The target was a DUF2384 domain-containing protein from a Gammaproteobacteria bacterium, possibly a single domain of it: MSASLQNQVEITRHIMRVLDEWELPGKEIIKLLELPNKVRLRNLDRFRDGEAFPESQTTLERIEHIAGIADALRTSFPRNAHMGILWMHTPHRRFQNQPPLSILSEQGLNGLRMVRSELDCAFSWSESLSNYK

The starting design was a minibinder of 70 residues: SGEERERLERTPREERKLYPIIEGFRRQEQELRENPPTSLDELRESILTRIEIRKGIEEAQEEFLRKINQ

The site was largely helical. The binder's second helix lay across a nonpolar patch formed by target I11, L60, I63 and A67, bordered by the charged E10, R17, E21, E55, E64 and D71. Its first helix reached target R74, D120 and A122. All structures and binding effects described here were inferred by computation, not observed.

Each mutant was compared with the parent sequence, the best design up to that point, and its edits were kept only if it improved on that parent. Edited positions always belong to the binder.

The first mutant combined R26Q and L48V. R26, in the first helix, had grazed target T75 and P78, while L48, in the second, had rested on target N7 and I11. As a result of these edits, predicted affinity decreased. V48 kept the same partners, but Q26 found no lasting contact, and binder R50 no longer packed against target D71. Either shortened side chain could have been responsible.

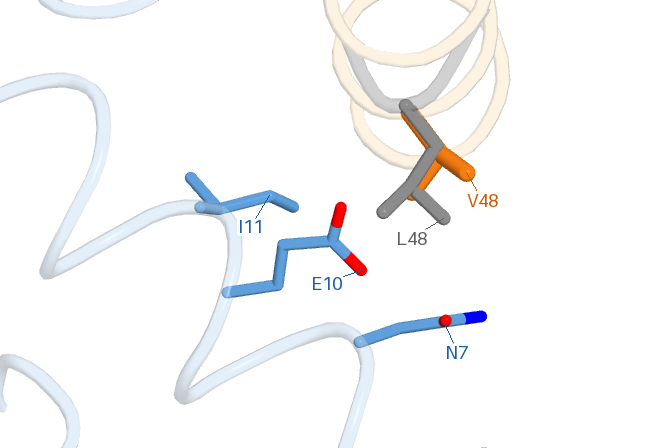
L48V beside target N7, E10 and I11, with the old side chain gray, the new one orange and target residues blue. Each close-up shows one of several predicted models, with close polar atoms joined by dashes; only those that persist from model to model count as bonds in the text.

The next mutant carried I47M and E58F in the second helix. I47 had nestled against target I11, I63 and E64, and E58 had formed a salt bridge with target R17. One would have expected this mutant to bind far more weakly than the parent sequence. It could not be placed on the target with confidence. Flexible methionine may have fitted less snugly and phenylalanine could not pair with arginine, but the effects were inseparable.

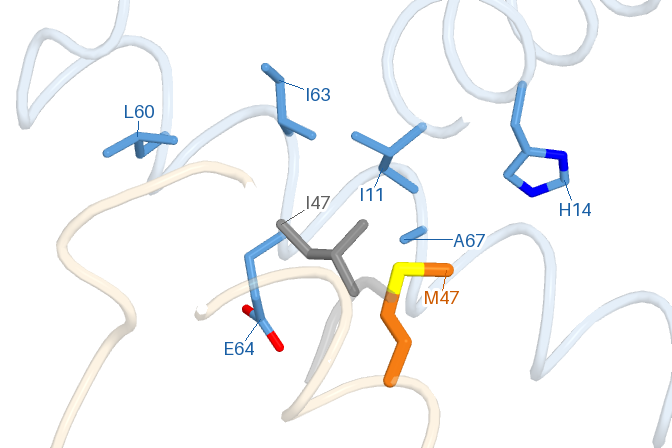
I47M among target I11, H14, L60, I63, E64 and A67.

E29P was paired with I57V. E29, in the first helix, had bridged to target R74 while lying near the like-charged D71, and I57, in the second, had brushed R74. The pair pushed predicted binding downward. Neither new residue held a steady contact. Binder R54 now lay against target R74, like charge beside like, and binder R44 came off target L60. Proline, which lacks a backbone NH, may have disturbed the helix, though I57V could also have contributed.

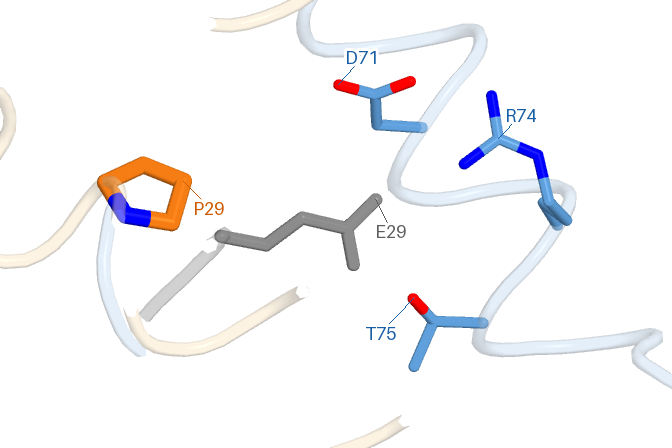
E29P near target D71, R74 and T75.

R50Q altered a second-helix arginine that had packed on target A67 and D71, formed salt bridges with E64 and D71, and sat near the positive R116. The edit was predicted to be highly unfavorable for binding. No reliable binding mode emerged. Shorter, polar glutamine perhaps gave up the salt bridges without offering much nonpolar packing in return.

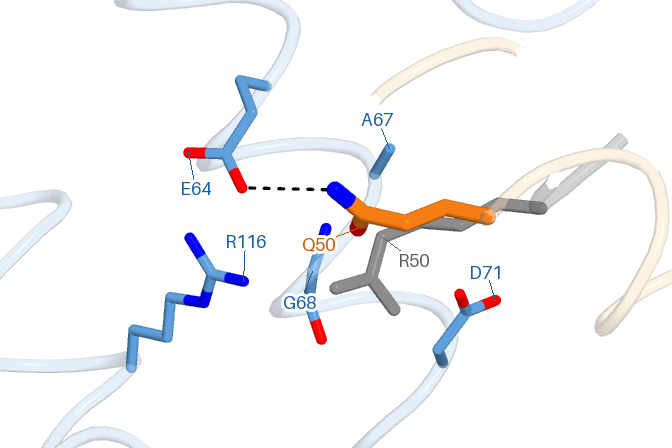
R50Q with target E64, A67, G68, D71 and R116.

I47K put lysine where isoleucine had met target I11, I63 and E64. As a result, computed affinity fell steeply. The mutant's position on the target was uncertain. Although target E64 offered an opposite charge, burying lysine among nonpolar neighbors probably cost more than pairing could repay.

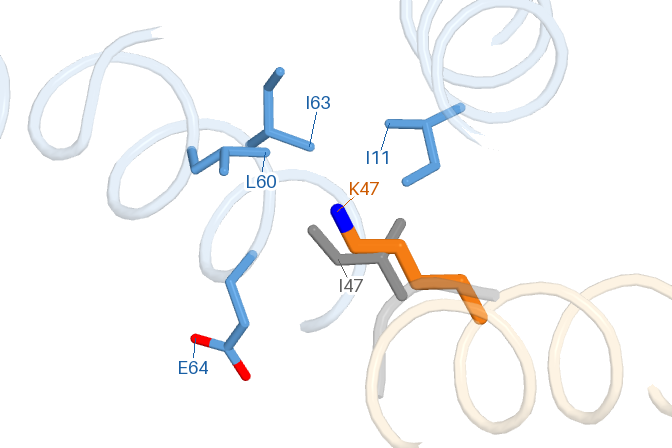
I47K, laid onto the parent's pose, with target I11, L60, I63 and E64.

Another mutant joined R44K to E58N. R44, early in the second helix, had bridged to target E55 and leaned on L60, while E58 had paired with target R17. Compared with the parent sequence, it would have been expected to bind more weakly. K44 preserved arginine's contacts, but N58 made no stable ones, and binder R54 swung from target H14, R17 and E21 toward R74. The disrupted charge network seemed the likelier cause, although neither edit was tried alone.

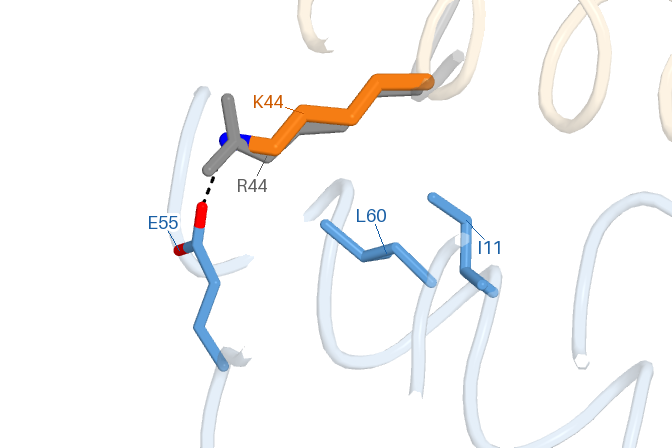
R44K with target I11, E55 and L60.

E52Y replaced a second-helix glutamate that had sat near the likewise negative target E10. Basically, the edit left predicted binding where it was, so it was not kept. Y52 did not engage the target, and binder R54 drew near the positive target R74. Any repulsion relieved was presumably small or offset.

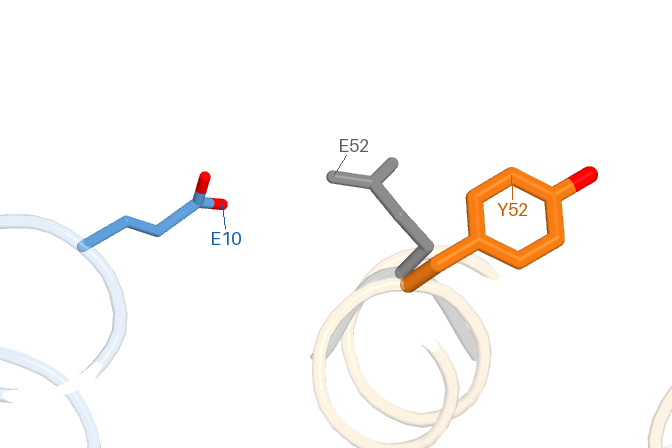
E52Y near target E10.

R50P removed the arginine that had spanned target E64, A67 and D71. In the model, it was strongly unfavorable for binding. No dependable complex was found. Besides forfeiting arginine's contacts, a mid-helix proline probably distorted the backbone presenting binder I47 and I51.

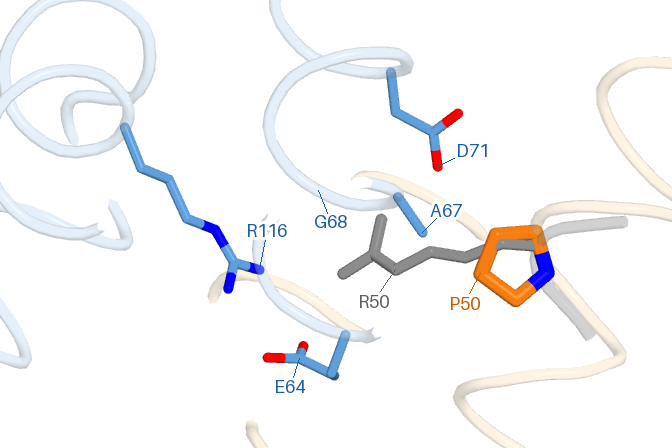
R50P, laid onto the parent's pose, with target E64, A67, G68, D71 and R116.

I47K was then combined with E58S, changing both the residue packed against target I11, I63 and E64 and the partner of target R17. With these edits, predicted affinity dropped sharply. The binder had no trustworthy placement. Since I47K alone had done the same, this revealed little about serine.

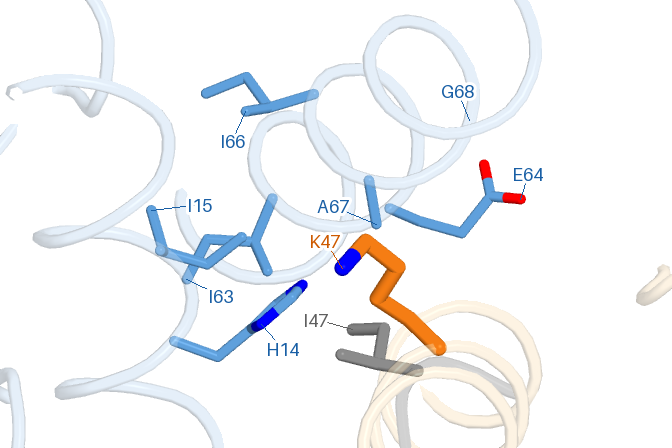
I47K, laid onto the parent's pose, with target H14, I15, I63, E64, I66, A67 and G68.

K55Y and E58L changed residues a turn apart in the second helix, which had formed salt bridges with target E10 and R17, respectively. One would have expected much weaker binding than from the parent sequence. The model settled on no convincing arrangement. Uncharged, bulky side chains probably suited this charged rim poorly, though their separate costs were unknown.

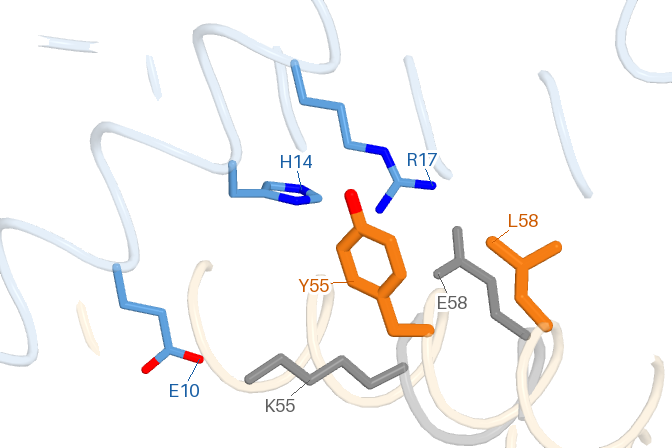
K55Y and E58L, laid onto the parent's pose, with target E10, H14 and R17.

L40T changed a leucine at the start of the second helix, where it had packed on target Q57 and L60. The edit pushed predicted binding upward, and this mutant became the parent sequence. T40 formed a hydrogen bond with target Q57. At this edge of the site, a small hydroxyl-bearing residue apparently matched the glutamine better than leucine had.

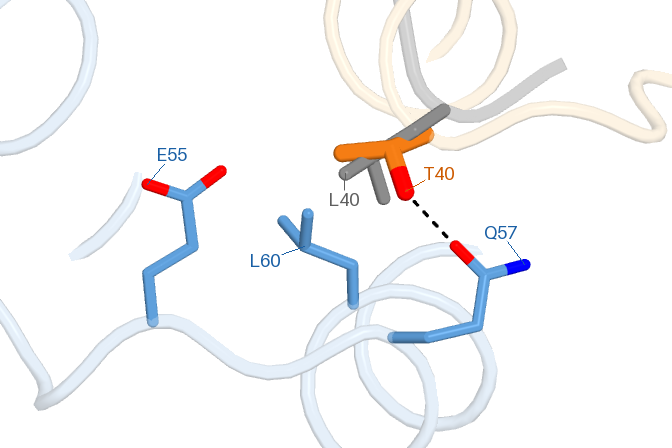
L40T with target E55, Q57 and L60.

Q30E was tried with R50N. Q30, in the first helix, had skimmed target A122, while R50 had covered target A67 and G68 and bridged to E64 and D71. The combination was computed to be very unfavorable for binding. Its docking was unresolved. Asparagine may have shared glutamine's shortcomings at position 50, but the added negative charge could also have mattered.

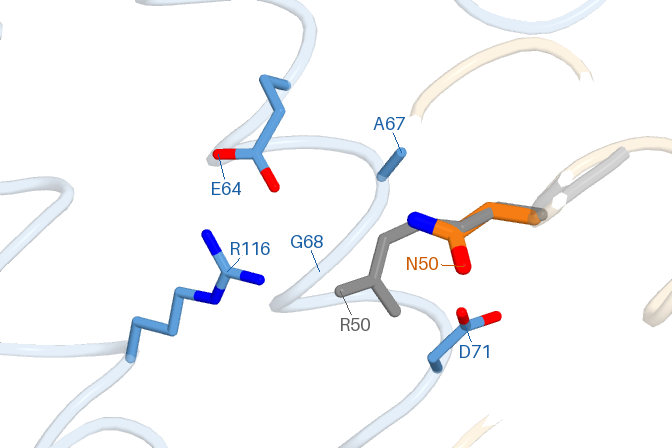
R50N with target E64, A67, G68, D71 and R116.

L48A trimmed the leucine lying on target N7 and I11. As a result, predicted affinity decreased greatly. A48 only just reached I11 and no longer packed on N7, suggesting that the nonpolar patch needed a larger side chain to cover it.

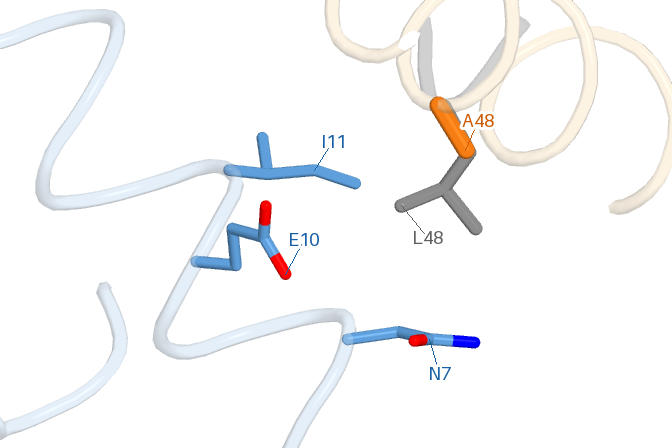
L48A with target N7, E10 and I11.

R33A shortened a first-helix arginine that had packed on target D120 and A122 and formed a salt bridge with D120. This mutant would have been expected to bind more tightly than the parent sequence, which it replaced. A33 sat against target A122 and F123. Binder E29 now packed on target D71 and binder T38 gained a backbone hydrogen bond to target Q57, while binder R50 lost its bridge to target E64. The small side chain probably let the helix settle closer, outweighing the lost charge pairs.

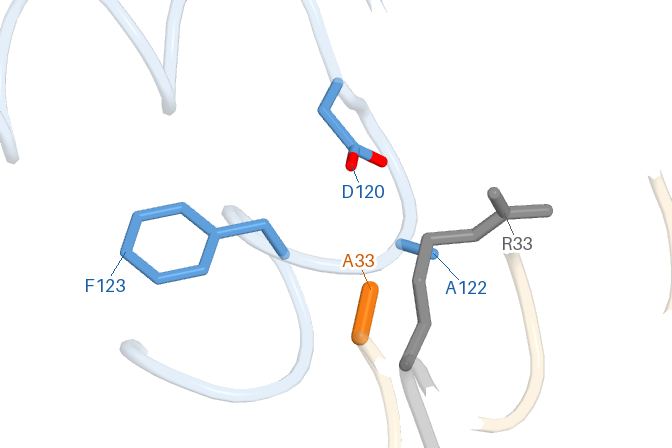
R33A with target D120, A122 and F123.

E29Y and R50L came together. E29 had lain against target D71 and bridged to R74, while R50 had covered target A67 and G68 and bridged to D71, close to R116. The edits moved predicted binding upward, and both entered the parent sequence. Y29 packed on target D71, A72, T75 and D120 and hydrogen-bonded to T75, while L50 packed on target E64, A67 and G68. Binder E15 and L18 also engaged target R79 and P78, respectively, although binder I51 left target E10. Broader packing and less like-charge repulsion plausibly repaid the lost salt bridges, but neither edit could be credited alone.

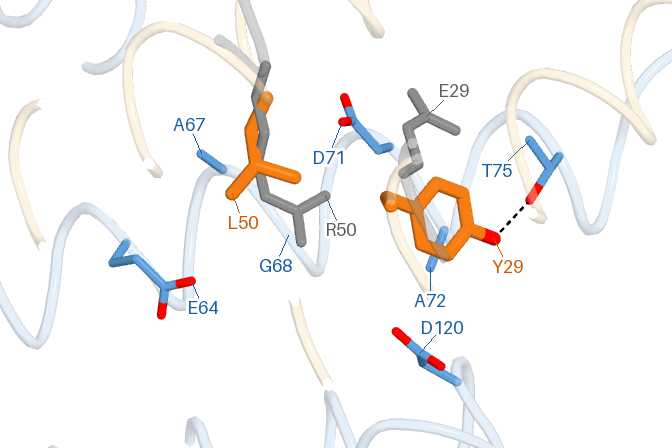
R50L and E29Y with target E64, A67, G68, D71, A72, T75 and D120.

E15L was combined with P37K. E15, in the first helix, had packed and paired with target R79, and P37, in the connecting loop, had rested on target E64. These edits were predicted to be severely unfavorable for binding. No well-supported complex resulted. Losing the salt bridge, loosening the loop, or both might have explained this.

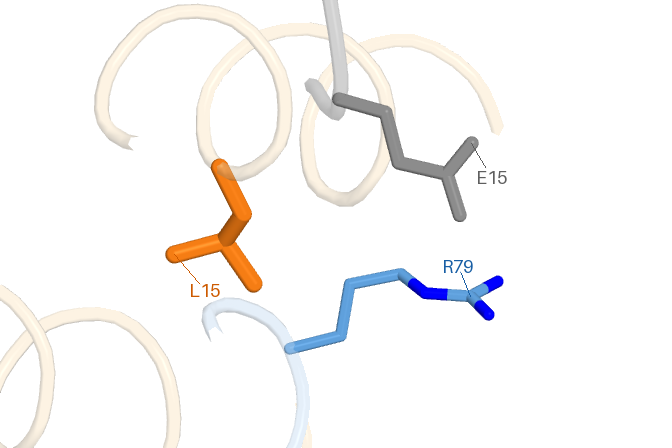
E15L, laid onto the parent's pose, with target R79.

I22Q replaced a first-helix isoleucine seated on target T75 and P78. As a result, modelled affinity fell substantially. Q22 retained only P78, binder Y19 lost its packing and hydrogen bond with target R79, and binder I53 came away from target D71. The branched nonpolar side chain had probably steadied the surrounding interface.

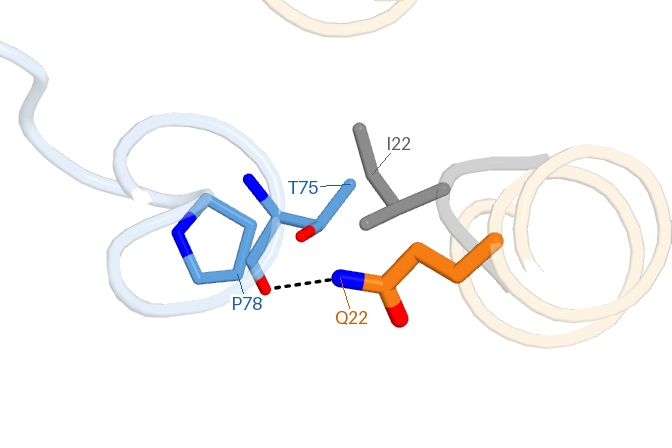
I22Q with target T75 and P78.

The best design carried L40T, R33A, E29Y and R50L, had a confidently modelled interface, and was predicted to bind far better than the start: SGEERERLERTPREERKLYPIIEGFRRQYQELAENPPTSTDELRESILTLIEIRKGIEEAQEEFLRKINQ

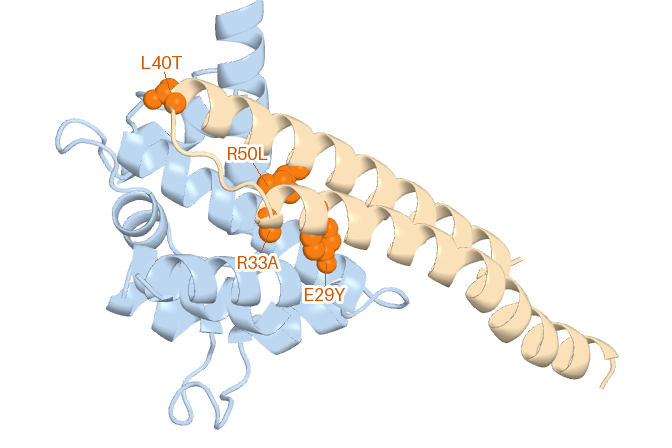
The final complex, with the target pale blue, the binder pale orange and side chains differing from the start as orange spheres.

For this target, the predictions favored substantial nonpolar side chains at binder I47 and L48, over the patch around target I11, and at I22, against target T75 and P78. They preferred a small residue at 33 beside target A122 and F123, a hydrogen-bonding threonine at 40 facing target Q57, and Y29 together with L50 along the target helix running from E64 to T75. Around the rim, the best design retained binder E15, R44, K55 and E58, paired respectively with target R79, E55, E10 and R17, although none was tested alone. The predictions disfavored lysine at 47, alanine at 48, glutamine at 22, proline within the contacting helices and neutral polar residues at 50. A salt bridge appeared worth surrendering only where closer or broader packing took its place.